Q: The target is an aminoacyl-tRNA synthetase class I anticodon-binding domain-containing protein from Candidatus Levybacteria.

Target sequence: MIRLAQSRMRKLSDFKDLVIKSPSKELSAKDKEIALKLFNKLSKLEVKQWNEEKILQTLRDIKNNEGISMKDIYFVITGREQGLPLIETMVRIEGRENILKKLQERSS

Starting antibody Fv, numbered sequentially along each chain: VH: QVQLQQSGPELVKPGASVKISCKASGYTIEIHNMNWVKQRPGQGLEWIGRIDPLSDKVNYSEKFKGKATLTADKSSSTAYMHLSSLTSVDSAVYFCARFVIIGPNLYFDDYWGQGTSVTVSS VL: DILLTQSPAILSVSPGERVSLSCRASQSISIYLHWYQQRTNGSPRPLIKYASTSVSGIPSRFSGSGSGTDFTLNINSVESEDIADYFCQQSNQLPSTFGAGTKLELK

This is the structural model for those sequences.
């Protein structure tokens, strides 16, 4: 019981463990520009709008309007070229505050 | 209401190719990854690969590289698996399954298609 | 890749018996093990996630235990509808892998 309760508490703490890592390679000028565009668009979503459907639509709009690939978006947000699904990571694991903080950092 | 509806059985000759479809309903296909799994009679389940329909990125099991090609069509909410150069060992039931993240390093295949039987006969 | 070894391969039981199915991992996978039921001509049906957490709608006679490398699926009192193949799956690392299964059959 105590071991299971500690395991459940560590699982709750694991939801706070960030899967977003320092970029595996130095960010290019293009990557920093993408980070700024993502920050500007995603920051317009209020806390209650930070859901999978709204995030998806926002990323689609950026891809379509700016000609930015989802692979580049993935890298700029997660710091890796592959890994966990992007939308679920942004909503279920990291959350709005953490994502916006990382994007702002990566845009400078 | 999540449902994964797969295409019907395939009977093919050695050397042929097949393309299996998996139509998703009840959710937006781009939000979740999709696993593909092989099951031969009397044997367990083998993971083939996982596609991210948002980015089209695919991760393949090493055993299935060159055999399987995973794609997705967002407009029809359908994932596809193409199997090439079929031989008798490719005769199996193939499943699509929705891959869900529920926490860091916590993955689960929560909804499965009904399976597609592929039979390779001379 | 992480190997999952299930035993026994076939388990013959009478209705009402308590049964235990084993899944052993080739390296520690913490609690990231899931159990599935597959009836003849059916697709896998999730039963247990995270070694011991019941999936919604699963009868209470199914329970799971274990961590690390040794895992067990228990069926407290087998019913005829429980005749099926049972598979374990690990999600501790990619690629996610499955065991070969245990076939549960009636005596």
């Amino acid at each position: 019981m105590i071991r299971l309760a500690q395991s459940r508490m560590r699982k709750l703490s694991d939801f706070k463990d960030l899967v977003i890592k320092s970029p595996s390679k130095e960010l290019s000028a293009k990557d920093k520009e993408i980070a700024l565009k993502l920050f500007n668009k995603l920051s317009k979503l209020e806390v209650k709008q930070w859901n999978e459907e709204k995030i998806l639509q926002t990323l689609r709009d950026i891809k379509n309007n700016e000609g930015i690939s989802m692979k580049d978006i993935y890298f700029v947000i997660t710091g890796r070229e592959q890994g966990l699904p992007l939308i679920e990571t942004m909503v279920r694991i990291e959350g709005r505050e953490n994502i916006l903080k990382k994007l702002q950092e990566r845009s400078s | 209401q999540v449902q994964l509806q797969q295409s019907g059985p395939e009977l093919v000759k050695p050397g042929a190719s097949v393309k299996i479809s998996c139509k998703a309903s009840g959710y937006t296909i781009e939000i979740h990854n999709m696993n593909w799994v092989k099951q031969r009679p009397g044997q367990g389940l083998e993971w083939i690969g996982r596609i991210d329909p948002l980015s089209d990125k695919v991760n393949y099991s090493e055993k299935f590289k060159g055999k399987a090609t995973l794609t997705a069509d967002k407009s029809s909410s359908t994932a596809y698996m193409h199997l090439s150069s079929l031989t008798s060992v490719d005769s199996a039931v193939y499943f699509c399954a929705r891959f869900v993240i529920i926490g860091p390093n916590l993955y689960f295949d929560d909804y499965w298609g009904q399976g597609t039987s592929v039979t390779v006969s001379s | 890749d992480i190997l999952l070894t299930q035993s026994p391969a076939i388990l013959s039981v009478s209705p009402g018996e308590r049964v235990s199915l084993s899944c052993r991992a080739s390296q520690s996978i913490s609690i990231y093990l899931h159990w599935y039921q597959q009836r003849t001509n059916g697709s896998p049906r999730p039963l247990i996630k995270y070694a011991s957490t019941s999936v919604s709608g699963i009868p209470s006679r199914f329970s799971g235990s274990g961590s690390g490398t040794d895992f067990t699926l228990n069926i407290n009192s087998v019913e005829s509808e429980d005749i099926a193949d049972y598979f374990c799956q690990q999600s501790n690392q990619l690629p996610s892998t499955f065991g070969a299964g245990t076939k549960l059959e009636l005596k």

A: The structures and the effect of every change are computed predictions, not measurements.

Q: What does heavy-chain Lys57Asn/Tyr107Phe do?

A: The modelled interaction gets much stronger, and this candidate becomes the incumbent. In CDR-H2, Lys57 only rests against target Gln82. With the pose shifted, Asn57 keeps that contact and hydrogen-bonds to target Lys71 and the Glu81 backbone. A neutral amide plausibly suits Lys71 better than another positive charge. In CDR-H3, position 107 loses its hydroxyl but still meets target Leu84. Either change could be responsible.

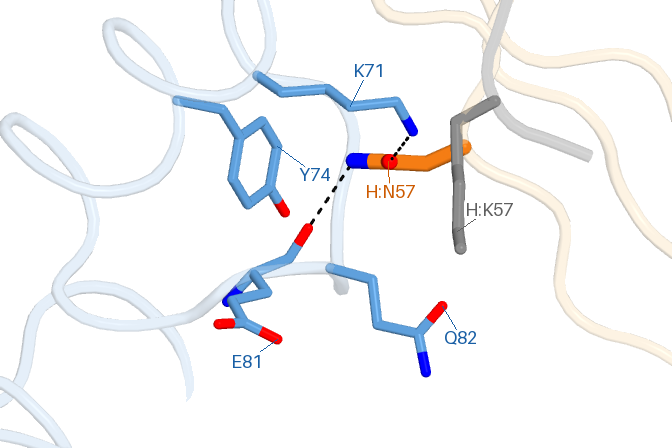
Heavy-chain Lys57Asn near target Lys71, Glu81 and Gln82, with the old side chain gray, the new one orange and target residues blue. Only one of the repeated predictions is pictured each time, with dashes for its possible hydrogen bonds; the text goes by what most predictions agree on, which may be fewer bonds.

Q: And heavy-chain Leu54Arg/Asn105Gly/Leu106Glu?

A: Predicted binding is far weaker, so the incumbent stays. In the incumbent, Leu54 of CDR-H2 nestles against target Met70, Leu86 and Ile87, Asn105 touches target Phe15, and Leu106 has no stable partner. The candidate cannot be placed reliably. Putting charged arginine into that hydrophobic patch is a likely cause, though the other changes may contribute.

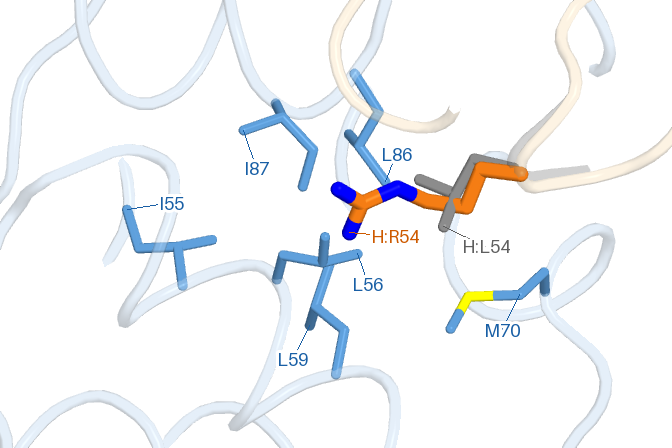
Heavy-chain Leu54Arg, overlaid on the earlier pose, beside target Met70, Leu86 and Ile87.

Q: What about heavy-chain Ser55Ile with light-chain Ser96Phe?

A: This pair strengthens the modelled interaction and is carried forward. Ser55 reaches only target Met70, whereas Ile55 also lies against Lys71 and Tyr74. In CDR-L3, Phe96 finds target Phe15, where serine had no lasting contact. Both add nonpolar contact, which probably helps. As the pose adjusts, heavy-chain Asn57 trades its hydrogen bond to target Glu81 for one to Gln82.

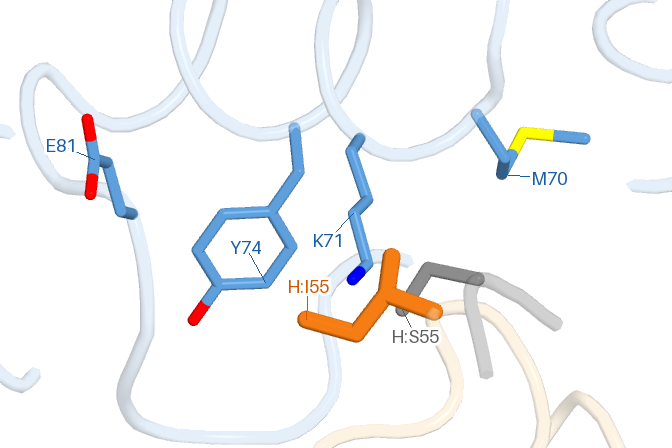
Heavy-chain Ser55Ile with target Met70, Lys71 and Tyr74.

Q: How does heavy-chain Thr28Ser/Ile101Thr with light-chain Phe96Tyr fare?

A: The modelled interaction is about the same, and the incumbent is kept. In CDR-H1, Ser28 loses threonine's hydrogen bond to target Glu53. Thr101 retains contact with target Glu88 but gives up Leu84, Ile93 and the backbone hydrogen bonds, while Tyr96 leaves target Phe15. New contacts from heavy-chain Ile102 to target Leu12 and Leu18 may compensate.

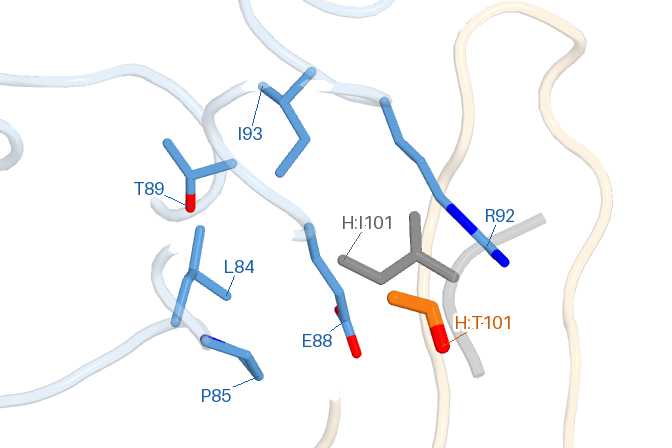
Heavy-chain Ile101Thr among target Leu84, Glu88, Arg92 and Ile93.

Q: What happens with heavy-chain His32Arg/Arg50Gln?

A: Predicted strength holds level, so neither change is kept. His32 hydrogen-bonds to target Glu88. Arg32 forms salt bridges with Glu88 and Glu52, but also approaches the positive target Arg92, which may cancel the benefit. Gln50 loses arginine's faint contact with target Gly83.

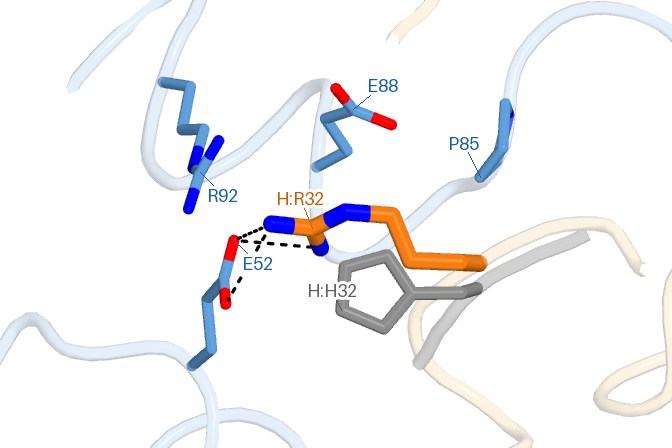
Heavy-chain His32Arg near target Glu52, Glu88 and Arg92.

Q: And heavy-chain Asn105Ile with light-chain Tyr32Asn?

A: There is no clear difference in the modelled interaction, and the incumbent remains. Position 105 moves from target Leu12 to Leu4, while light-chain 32 loses its glancing contact with target Met9 and Lys11. CDR-H3 gains some contacts and sheds others, apparently an even exchange.

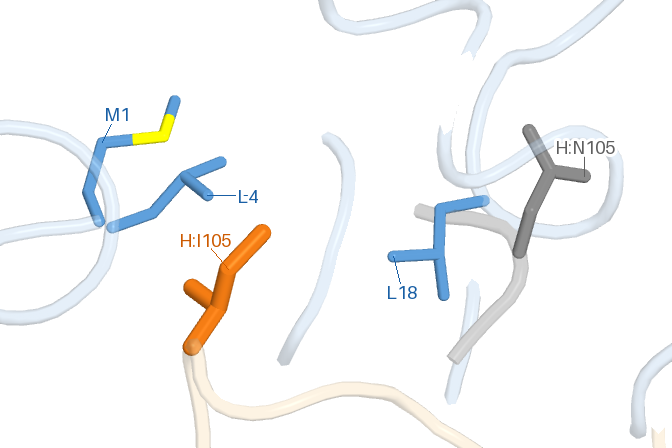
Heavy-chain Asn105Ile near target Met1, Leu4 and Leu18, with the old binder overlaid on the new pose.

Q: What comes of heavy-chain Ile55Ser/Phe107Tyr?

A: Restoring these starting residues weakens the modelled interaction, and both are discarded. Ser55 makes a backbone hydrogen bond to target Lys71 but loses isoleucine's packing against Met70, Lys71 and Tyr74. Phe107 in the incumbent touches target Leu12, Phe15, Leu18 and Leu84, whereas Tyr107 keeps only Leu18. Lost hydrophobic contact is the likely cost, though its division between the sites is unknown.

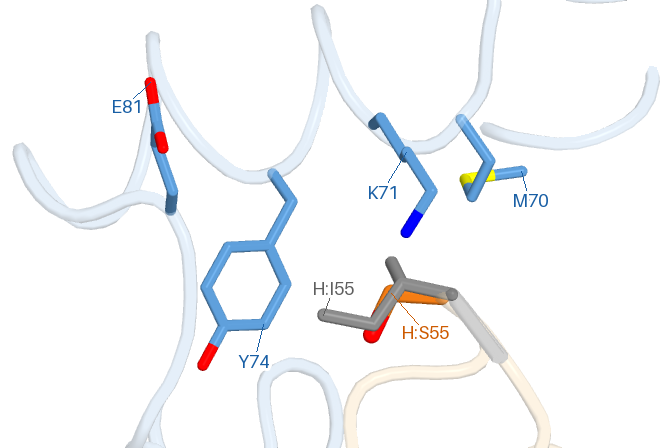
Heavy-chain Ile55Ser beside target Met70, Lys71 and Tyr74.

Q: How about heavy-chain Ile101Phe with light-chain Tyr32Asn?

A: The modelled interaction hardly moves, leaving the incumbent in place. Phe101 covers target Leu84, Glu88 and Ile93 as isoleucine does and adds Pro85, but loses the backbone hydrogen bond to Arg92. Heavy-chain Asn33 and Phe99 slip off Pro85, so the ring seems to redistribute contact. Light-chain Asn32 again finds no partner.

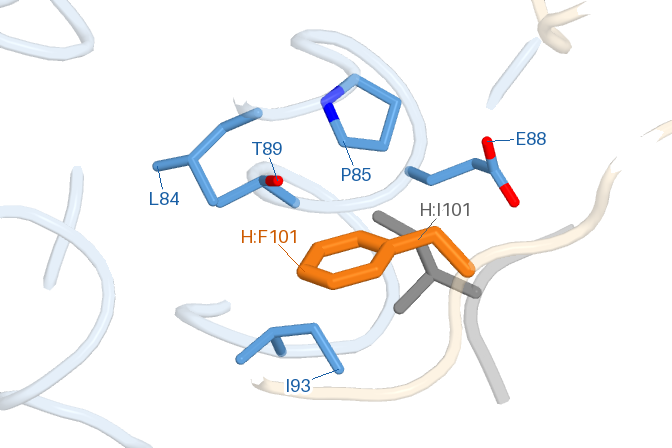
Heavy-chain Ile101Phe with target Leu84, Pro85, Glu88 and Ile93, the old binder overlaid on the new pose.

Q: What does heavy-chain Thr28Ala/His32Phe/Asn59Ser give?

A: Predicted binding is essentially unchanged, and the candidate is set aside. Ala28 cannot hydrogen-bond to target Glu53, Phe32 leans on target Glu88 without histidine's hydrogen bond, and Ser59 drops a marginal contact with target Gln82. Those hydrogen bonds appear dispensable, perhaps because water competes for such groups.

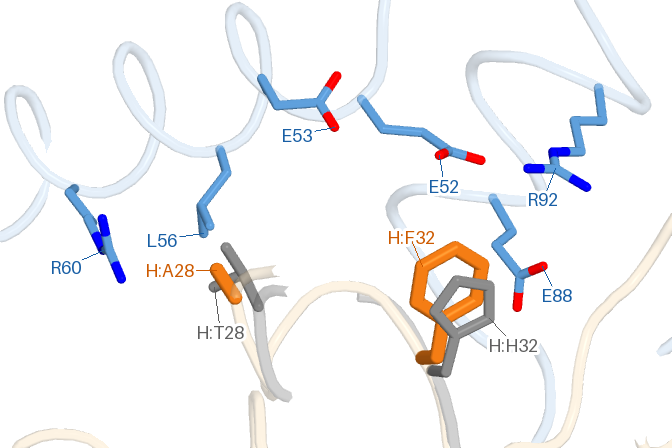
Heavy-chain His32Phe and Thr28Ala near target Glu53, Leu56 and Glu88.

Q: And heavy-chain Pro104Gly/Asn105Arg with light-chain Asn92Leu?

A: The incumbent stays, as the modelled interaction is neither stronger nor weaker. Position 104 has no settled contact before or after. Arg105 leaves target Leu12, and light-chain 92 loses its backbone hydrogen bond to that residue. Heavy-chain Ile55 and Ile102 pick up target Gln82 and Ile93 respectively, possibly offsetting this.

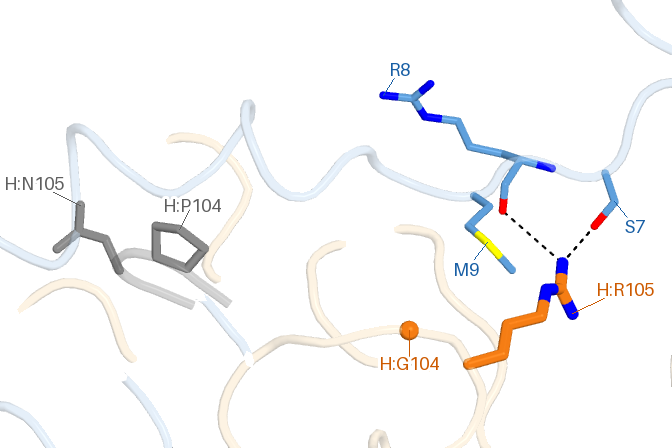
Heavy-chain Asn105Arg and Pro104Gly near target Ser7, Arg8 and Met9, with the old binder overlaid on the new pose.

Q: What about heavy-chain Asn33Met/Val100Thr/Asn105Tyr?

A: A stronger modelled interaction makes this the new incumbent. The local contacts do not explain why: Met33 meets target Pro85 as asparagine does, Thr100 grazes target Glu88 and Arg92 as valine does, and Tyr105 loses target Leu12. The shifted pose may matter, since light-chain Tyr50 gains target Phe15 and a backbone hydrogen bond to Arg10, while heavy-chain Ile55 reaches target Gln82. Other contacts are lost, and no single change can be credited.

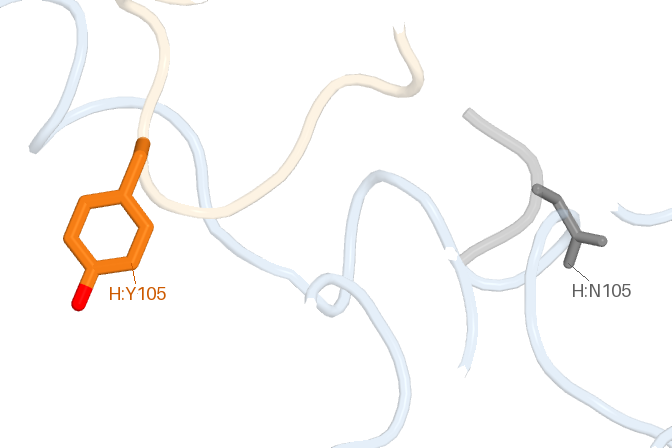
Heavy-chain Asn105Tyr, with the old binder overlaid on the new pose and no target residue close enough to draw.

Q: How does heavy-chain Ile102Leu with light-chain Val55Ala compare?

A: It matches the incumbent in predicted strength and is not adopted. Ile102 sits against target Phe15, while the differently branched leucine only brushes Phe15 and Ile93. Light-chain 55 has no steady partner either way, and light-chain Tyr50 adds target Leu18, perhaps making up the difference.

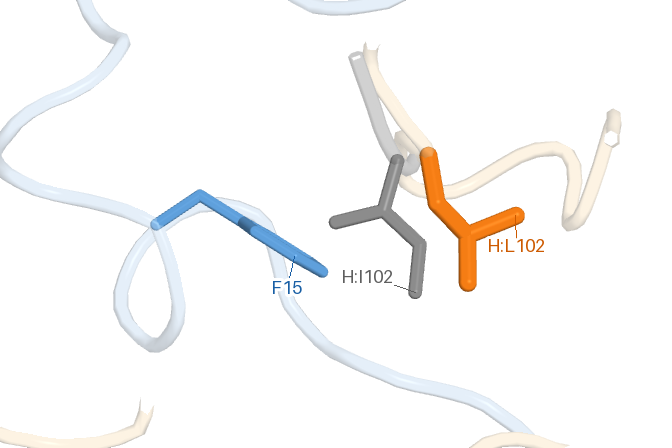
Heavy-chain Ile102Leu beside target Phe15.

Q: And heavy-chain Thr100Val/Ile102Val?

A: Again the modelled interaction is about level, and the incumbent stands. The smaller Val102 loosens its contact with target Phe15 as light-chain Tyr50 gains target Leu18. Val100 skims target Glu88 and Arg92 just as threonine does, suggesting that the hydroxyl contributes little.

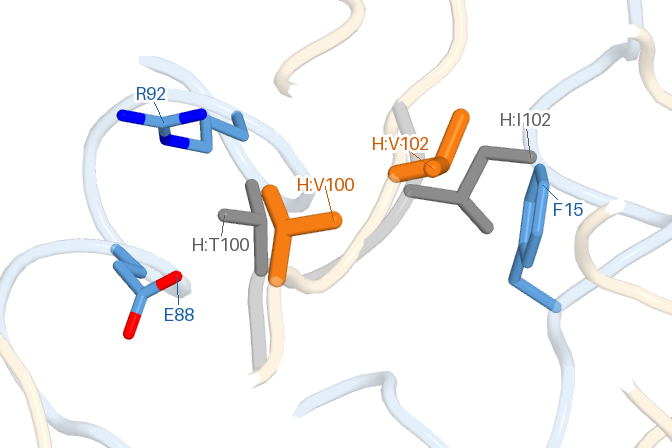
Heavy-chain Ile102Val and Thr100Val with target Phe15, Glu88 and Arg92.

Q: What happens with heavy-chain Ile31Leu/Leu54Arg?

A: The modelled interaction weakens sharply, and the candidate is dropped. In the incumbent, Ile31 lies against target Glu52, Glu53, Leu56 and Ile87, and Leu54 against Met70, Leu86 and Ile87. No dependable pose emerges after the changes. Both candidates with Arg54 behave this way, which points to a poorly tolerated charge, although it is never tried alone.

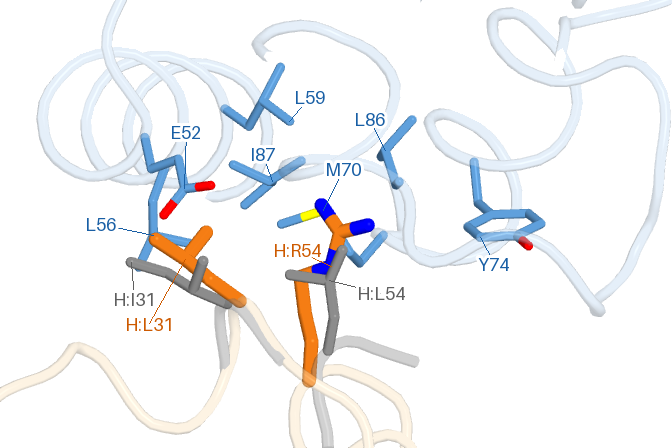
Heavy-chain Leu54Arg and Ile31Leu, overlaid on the earlier pose, near target Leu56, Met70, Leu86 and Ile87.

Q: What does heavy-chain Ile31Arg/Phe108Tyr do?

A: Predicted binding comes out weaker, so the incumbent is retained. Arg31 still touches target Glu52, Leu56 and Ile87 but loses Glu53 and forms no salt bridge with either glutamate. The pose shifts, costing the hydrogen bond from heavy-chain Thr28 to target Glu53 and the contact from heavy-chain Ile55 to target Gln82. Position 108 stays clear of the target, making arginine on this partly hydrophobic surface the likelier cause.

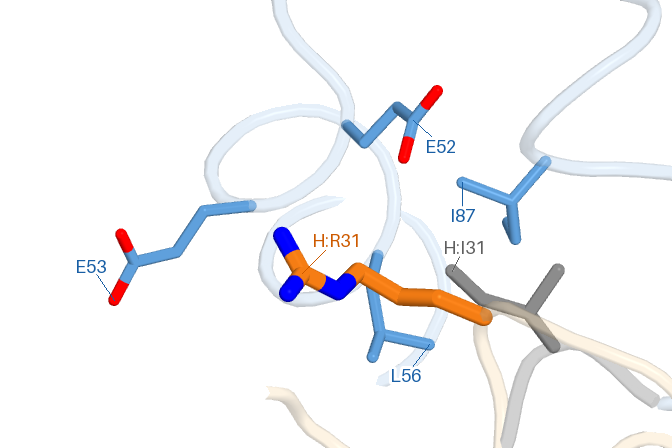
Heavy-chain Ile31Arg among target Glu52, Glu53, Leu56 and Ile87.

Q: Which design is best overall?

A: The one carrying heavy-chain Asn33Met/Ser55Ile/Lys57Asn/Val100Thr/Asn105Tyr/Tyr107Phe and light-chain Ser96Phe. Its modelled interaction is far stronger than the starting design's, and its interface is confidently predicted.

Final sequence: VH: QVQLQQSGPELVKPGASVKISCKASGYTIEIHMMNWVKQRPGQGLEWIGRIDPLIDNVNYSEKFKGKATLTADKSSSTAYMHLSSLTSVDSAVYFCARFTIIGPYLFFDDYWGQGTSVTVSS VL: DILLTQSPAILSVSPGERVSLSCRASQSISIYLHWYQQRTNGSPRPLIKYASTSVSGIPSRFSGSGSGTDFTLNINSVESEDIADYFCQQSNQLPFTFGAGTKLELK

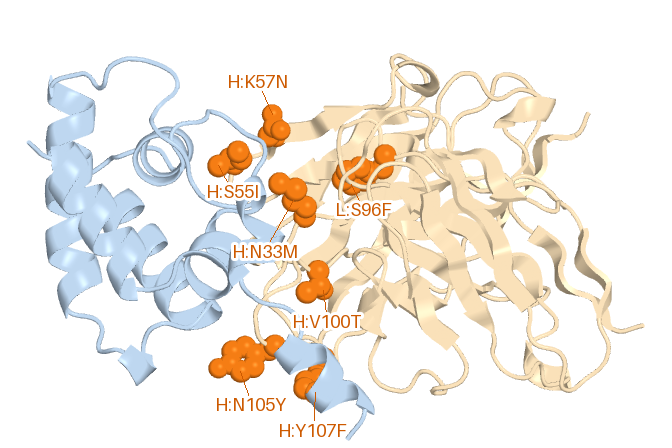
The final complex, with the target pale blue, the binder pale orange and side chains that differ from the start as orange spheres.

Q: What does this target want from a binder?

A: The predictions favor nonpolar side chains at heavy-chain 31, 54 and 55, covering target Leu56, Met70, Tyr74, Leu86 and Ile87. They also favor neutral Asn57 beside target Gln82, along with Phe107, although that ring has no steady contact in the final pose.

Heavy-chain Met33 and Ile101 cover target Pro85, and Ile101 hydrogen-bonds through its backbone to Glu88. Heavy-chain Ile102 and light-chain Ile31 and Tyr50 gather around target Phe15. Heavy-chain Glu30 supplies a salt bridge to target Arg60, though it is never varied.

Heavy-chain 28, 32, 101, 102 and 105 appear tolerant of substitution, and extra salt bridges near target Arg92 bring no predicted gain. Since the changes come in groups, individual preferences remain inferences, but the predictions argue against pairing Ser55 with Tyr107, against arginine at heavy-chain 31, and above all against arginine at heavy-chain 54.